# Side-chain substitutions in a minibinder against SarZ

The target is the bacterial HTH-type transcriptional regulator SarZ.

Target sequence: MILEHQINHQIATLAGLLKRQTYRIIAEERLEITPEQWVILHYLWEENGLSMGDLVIKSRKDFANVTRIVENLKKQGYITKRKSRKDGRSYLVYCTKKGQEIKPGIEKCQKRSTEISLKNISKEEQATLLTILCKIENNSLDYLNESATSPK

Starting minibinder: SLMSEFQEALEASGSPSELRSAKKRFLPKAKRFVKRKYGKTSSPPEVDYRIEFYRSRIKMNFRAAMLALEAQ

Modelled complex:
């Protein structure tokens, strides 16, 4: 098995494993949210009243995915939706008091997950890894953009 | 490409000041790049989405380069 093939495979496998790790930590802290829901709440804690489009951009998820996550958060009482006064066709998403109160528990989960994953990895190694991951992402974006703009 | 050019600029930078200068140079390029590529064929919300996406990537690549410099 050649080294280049291992890199993409390990990245994909690791992403699944870290998602499972995050689910377990959330369950141990007895929080009733998913990692995907946490991502949405994170942006609302930084800026309340975001549009569905804003959440799509910030979360890097497609619109259908964001819609599903937002509806589940609404059902659980963590967010509300209201029509925009400026644009009557869009909805603004607001974090509720319940949604704000879960923040410390979520931050604890993030800290725990990072401590587990980065154990025995130096700051220099972490910085190098992040640079490498950015390079891989840039290569993929360049390919996808070239494919999207091929003239015919 | 936008991101490949930015990565080259970051790698050529040897100081925090040069890194910040590269970021300042490239952030406006995201808007021009997206408008040139998608401005005639995509809705205004989709264009805005792509601009913010590339601006987010520029900031992340800058942060990674800054952290790598600090670790030396």
């Amino acid at each position: 098995m050649i080294l280049e093939h291992q890199i993409n495979h390990q990245i994909a496998t690791l992403a699944g494993l870290l998602k499972r790790q995050t689910y377990r930590i959330i369950a141990e802290e007895r929080l009733e949210i998913t990692p995907e829901q946490w991502v949405i709440l994170h942006y609302l804690w930084e800026e309340n009243g975001l549009s569905m489009g804003d959440l799509v951009i910030k979360s890097r998820k497609d619109f259908a995915n964001v819609t599903r996550i937002v509806e589940n958060l609404k059902k659980q009482g963590y967010i509300t939706k209201r029509k925009s006064r400026k644009d009557g066709r869009s909805y603004l998403v607001y974090c509720t008091k319940k949604g704000q109160e879960i923040k410390p528990g979520i931050e604890k989960c993030q800290k725990r997950s990072t401590e587990i994953s980065l154990k025995n990895i130096s700051k220099e190694e972490q910085a190098t890894l992040l640079t490498i991951l950015c390079k891989i992402e840039n290569n993929s974006l360049d390919y996808l953009n070239e494919s999207a703009t091929s003239p015919k | 490409s936008l991101m490949s050019e930015f990565q080259e600029a970051l790698e050529a930078s040897g100081s925090p000041s040069e890194l910040r200068s590269a970021k300042k140079r490239f952030l406006p390029k995201a808007k021009r790049f997206v408008k040139r590529k998608y401005g005639k064929t995509s809705s205004p919300p989709e264009v805005d989405y792509r601009i913010e996406f590339y601006r987010s990537r520029i900031k992340m690549n800058f942060r990674a380069a800054m952290l790598a410099l600090e670790a030396q």

Every structure and binding outcome here is computed, not measured.

## Helix 3 and its neighbors

The first mutant is F33→Y + S56→Y, in binder helices 2 and 3. The starting design has no reliable pose, so neither old residue has assignable contacts. The calculation favors the mutant, which becomes the baseline. Y56 rests against target I57 and K58, while Y33 only grazes target E146. An aromatic ring may cover those long side chains better than serine, though the two substitutions share the credit.

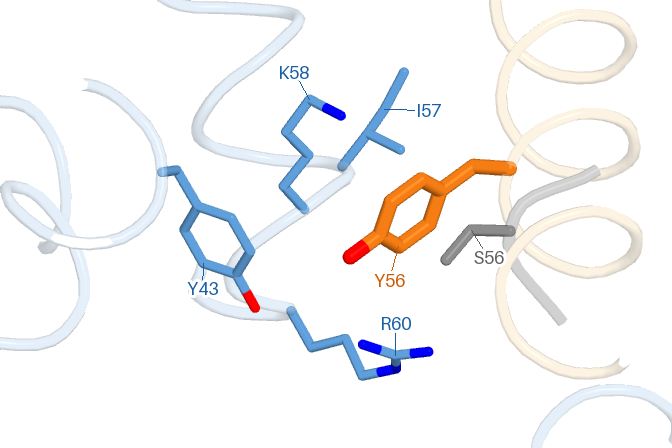
Binder S56→Y near target I57 and K58, with the old side chain gray, the new one orange and target residues blue. These views use one predicted model apiece and draw its polar contacts as dashes; some don't hold up in repeat predictions, and the text doesn't count them.

Next comes Y49→F + Y56→S + A68→F. The old residues lie against target I57 and P151, I57 and K58, and A127, respectively. The ranking is about level, and the baseline stays. S56 keeps only faint contact, but F49 covers target V56 and I57, and F68 adds target T128. Packing gained may offset packing lost.

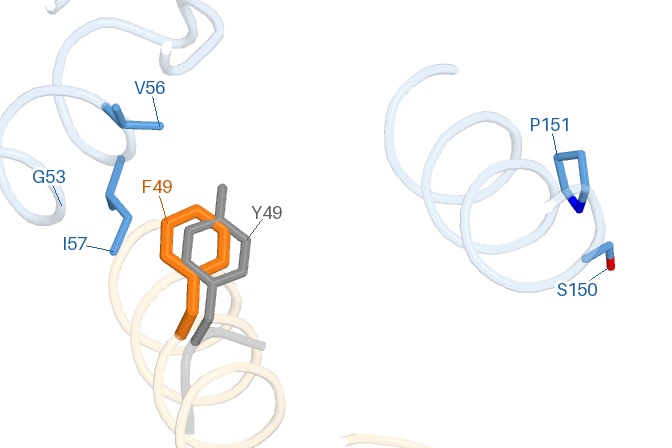
Binder Y49→F beside target V56, I57 and P151.

E11→W + R63→I + A68→L replaces the salt-bridge partners of target K135 and E46, plus the alanine on target A127. It ranks worse and is dropped. No dependable pose emerges, plausibly because hydrophobic side chains cannot replace the charge pairs.

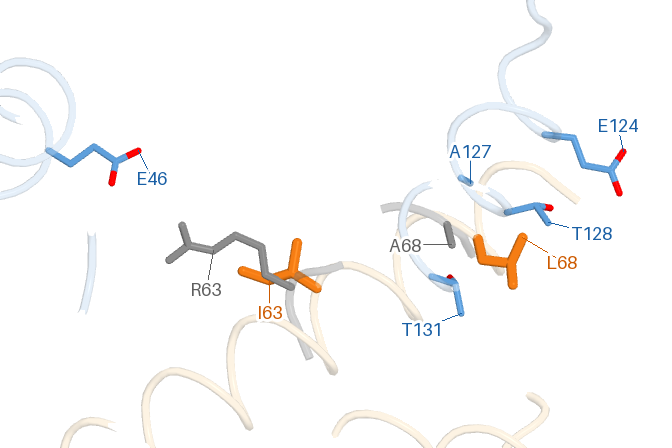
Binder A68→L and R63→I with target E46, A127 and T128.

E11→I + R57→I + A68→S changes the same partners of target K135 and A127, along with R57. This arginine hydrogen-bonds to the side chain and backbone of target N138, leans on L141 and pairs with D142. The predicted loss is large, leaving no credible pose, and the baseline holds. Isoleucine can supply none of those polar bonds, a likely contributor.

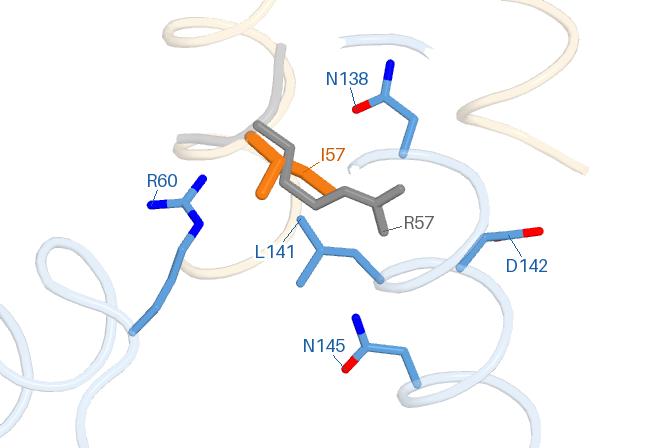
Binder R57→I facing target N138, L141 and D142.

In S15→T + F53→D + A68→L, S15 is a loop residue without steady contact, F53 touches target I57, L141 and N145, and A68 touches target A127. The mutant ranks better and becomes the baseline. D53 keeps the I57 contact and forms a salt bridge with target R60, L68 reaches target T128, and T15 stays free. The aspartate may help by balancing charge where binder R57 now approaches target R60. Binder R63 loses its bridge to target E46, so that pair appears dispensable.

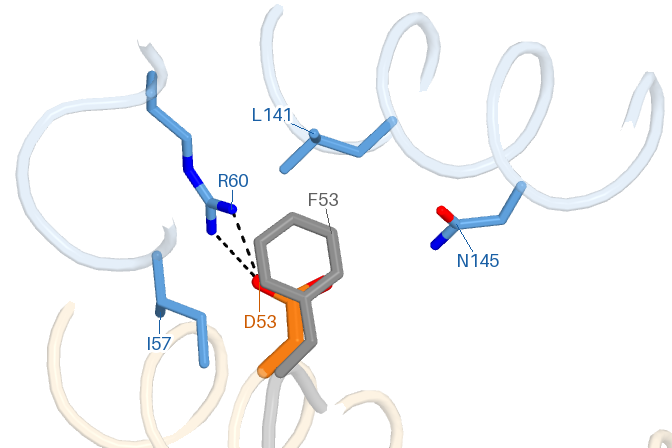
Binder F53→D among target I57, R60, L141 and N145.

## The N-terminus and the flanks of the interface

M3→R + E46→M + A64→V alters binder residues that pack against target N138, brush T149 and sit on L130, respectively. The calculation strongly disfavors it, and it is discarded. With no reliable pose, the cause is uncertain, though branched valine might crowd a site that fits alanine.

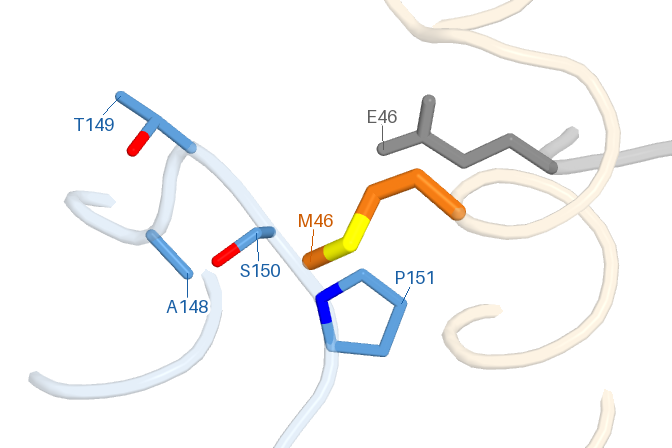
Binder E46→M near target A148, T149 and P151.

In S1→Y + Q7→Y + Q72→N, S1 hydrogen-bonds to target D142, Q7 skims target C134, K135 and N138, and Q72 skims target E124. This ranks worse and is not kept. Y7 packs against K135 and bonds to N138, and N72 settles on E124, but Y1 hardly reaches D142. Losing the serine's bond may matter, although binder Y54 now bonds to D142, so the contacts give no clear explanation.

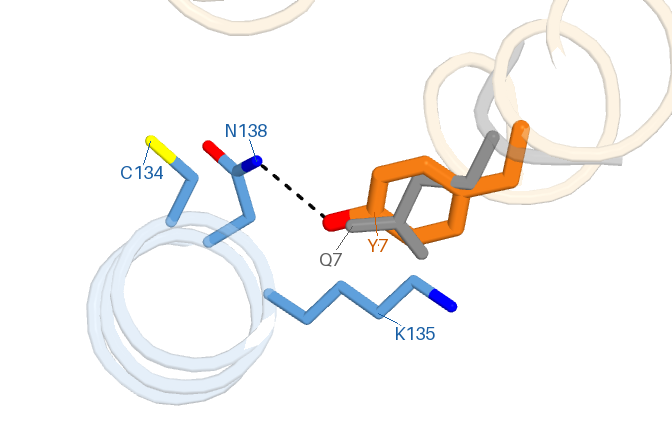
Binder Q7→Y beside target C134, K135 and N138.

M3→E + E46→R + A65→R again changes the residues at target N138 and T149, plus an alanine without steady contact. The result is a large predicted loss with no trustworthy pose, so the baseline stands. Glutamate at position 3 could be repelled by target D142, but losing methionine or changing position 46 would also fit the earlier mutant at these sites.

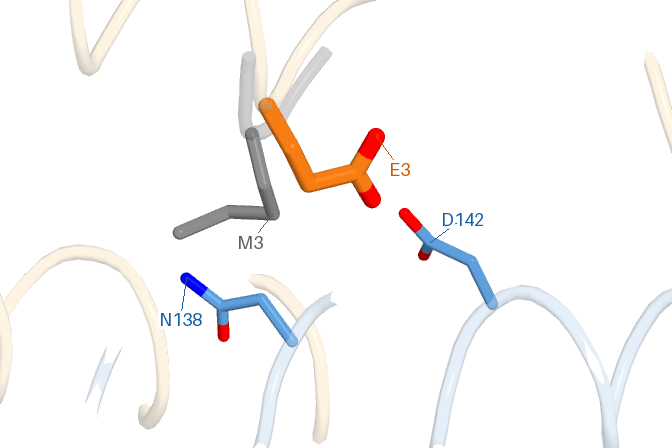
Binder M3→E near target N138 and D142.

## The patch around target I57

Y49→V + M60→Y replaces a ring spread over target G53, V56 and I57 and a methionine just reaching target C134. The calculation is indifferent, and the baseline remains. V49 retains only I57, while Y60 packs against target L130 and C134, so the changes may cancel.

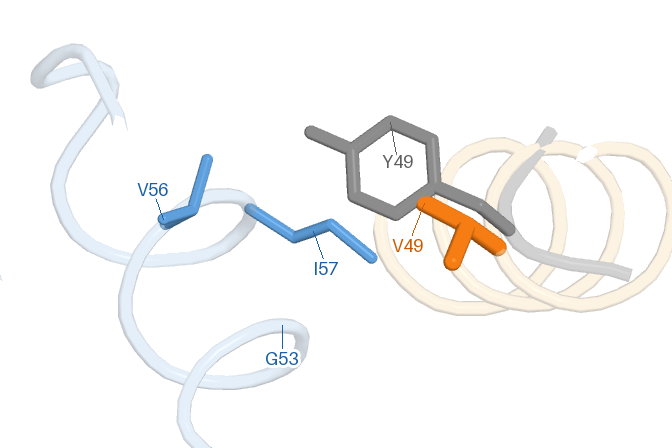
Binder Y49→V over target G53, V56 and I57.

In R50→T + Y56→W + A71→E, R50 bonds to the backbone of target A148, Y56 covers target I57 and K58, and A71 meets target K123 and E124. The mutant is disfavored and set aside. W56 adds target Y43, but T50 loses steady contact and E71 puts a carboxylate beside E124. The lost bond or the added charge could outweigh the extra packing.

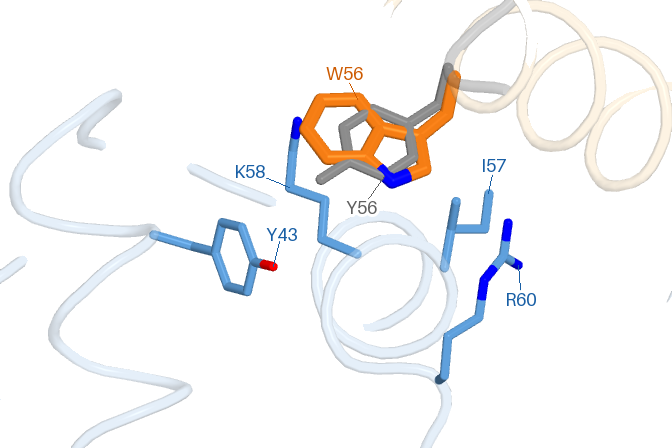
Binder Y56→W with target Y43, I57 and K58.

E52→R + Y56→H + L68→K involves a glutamate grazing target I57, the ring on I57 and K58, and the leucine on target A127 and T128. It ranks about the same and is not adopted. R52 pairs with target D54 and H56 preserves the ring's contacts, but K68 gives up T128. Thinner packing may cancel the new salt bridge.

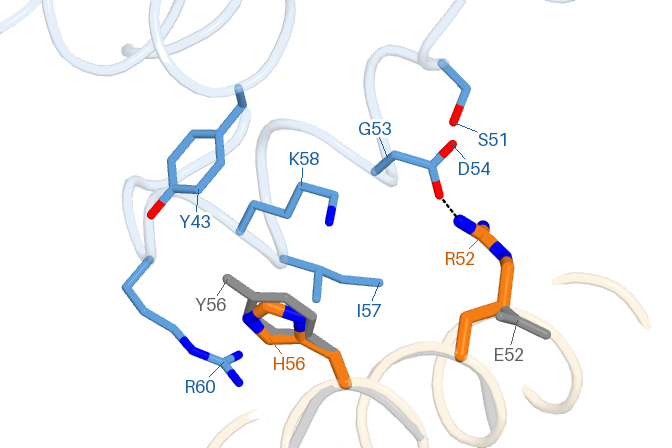
Binder Y56→H and E52→R around target D54, I57 and K58.

Q7→K + D53→I + Y56→F changes the glutamine near target K135, the aspartate paired with target R60, and the tyrosine on target I57 and K58. It ranks far worse, without a dependable pose, and is rejected. Position 53 held a hydrophobic residue in an earlier, well-posed baseline, so the lost bridge may not be the whole cause. Lysine beside target K135 is another suspect.

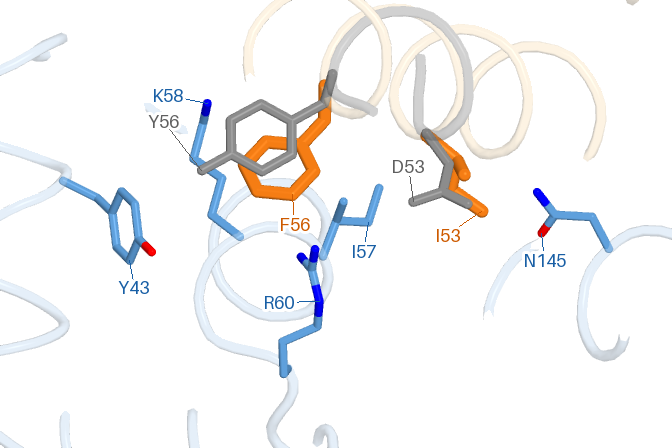
Binder Y56→F and D53→I near target I57, K58 and R60.

In S4→N + Y49→F + E52→K, S4 has no steady partner, Y49 covers target G53, V56 and I57, and E52 brushes I57. A predicted gain makes this the baseline. N4 has no steady partner either, F49 covers the same patch, and K52 pairs with target D54. Charge reversal probably helps, this time with Y56 and L68 intact, though it is not tested alone.

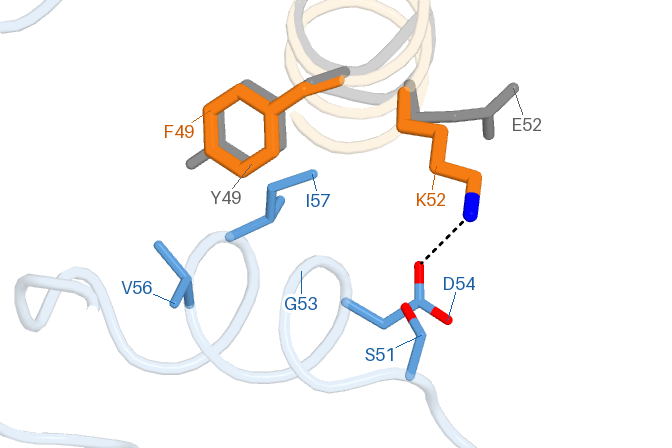
Binder Y49→F and E52→K with target D54, V56 and I57.

## The periphery and the face around target K135

E8→A + P28→V + P45→S changes a residue in each binder helix, none in steady contact with SarZ. The calculation favors it, and it becomes the baseline. The new residues make no steady contacts either, so the interface does not explain the gain. Removing prolines may improve the helices, since proline lacks a backbone hydrogen-bond donor.

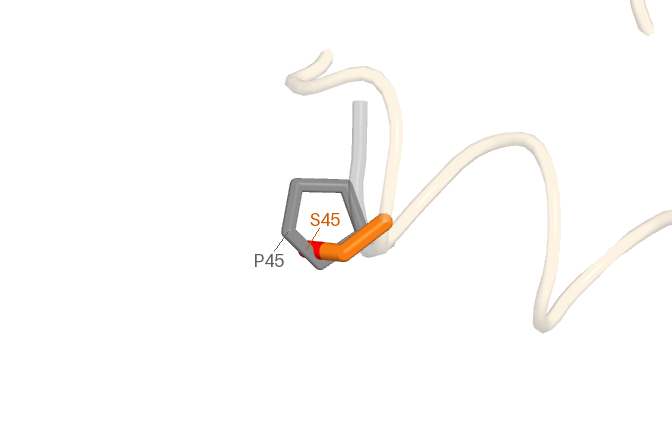
Binder P45→S, with no target residue close enough to draw.

In M3→L + N61→W + A71→R, M3 rests on target N138, N61 touches target C134 and hydrogen-bonds to N138, and A71 meets target K123 and E124. The mutant ranks far worse and is dropped. L3 and R71 keep their predecessors' partners, while W61 adds target K135 but loses the hydrogen bond. Bulk may be a poor trade for that polar fit.

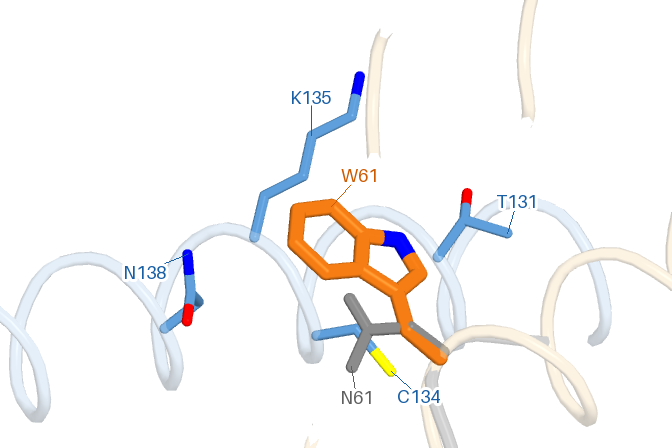
Binder N61→W against target C134, K135 and N138.

N4→V + Q7→R + E11→H alters binder helix 1, where N4 now grazes target N139, Q7 lies against target K135, and E11 forms a salt bridge with K135. The predicted loss is large, and the baseline is retained. V4 and H11 have no steady contacts, R7 stays against K135, and binder N61 loses target C134. Swapping an attractive charge near that lysine for a repulsive one is the likely cost.

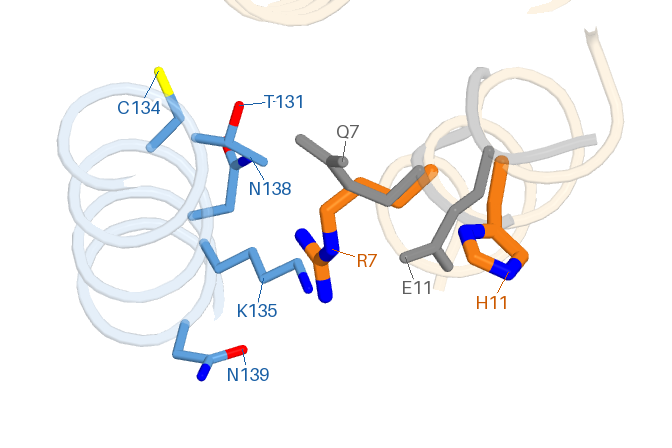
Binder Q7→R and E11→H around target K135, N138 and N139.

## The whole interface

The best design carries S4→N + E8→A + S15→T + P28→V + F33→Y + P45→S + Y49→F + E52→K + F53→D + S56→Y + A68→L. It ranks far better than the start and has a confidently predicted interface.

Final minibinder: SLMNEFQAALEASGTPSELRSAKKRFLVKAKRYVKRKYGKTSSPSEVDFRIKDYRYRIKMNFRAAMLLLEAQ

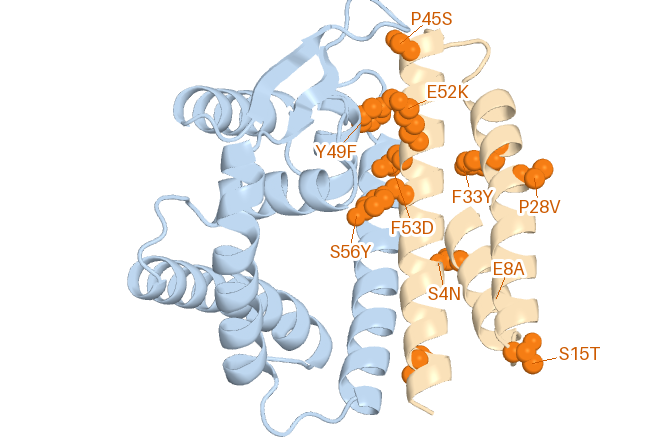
The final complex, with the target pale blue, the binder pale orange and side chains that differ from the start as orange spheres.

The predictions favor a binder whose helix 3 carries most of the interface. Aromatic F49 and Y56 cover the region around target I57, flanked by positive K52 for target D54 and negative D53 for target R60. Binder R57 and N61 supply hydrogen bonds to target N138, and R57 also pairs with target D142. Farther along, small A64 and A71 and hydrophobic L68 fit the target helix from K123 to L130. Outside helix 3, the favored design keeps S1 bonded to target D142, M3 on N138, neutral Q7 and acidic E11 at K135, and K37 paired with E146.

Substitutions were always made in groups, so single-residue lessons remain inferences. Still, every mutant replacing binder M3, Q7, E11 or A71 is disfavored. The calculations also argue against positive charge beside target K135 and against trading the polar bonds of binder R57 or N61 for hydrophobic bulk.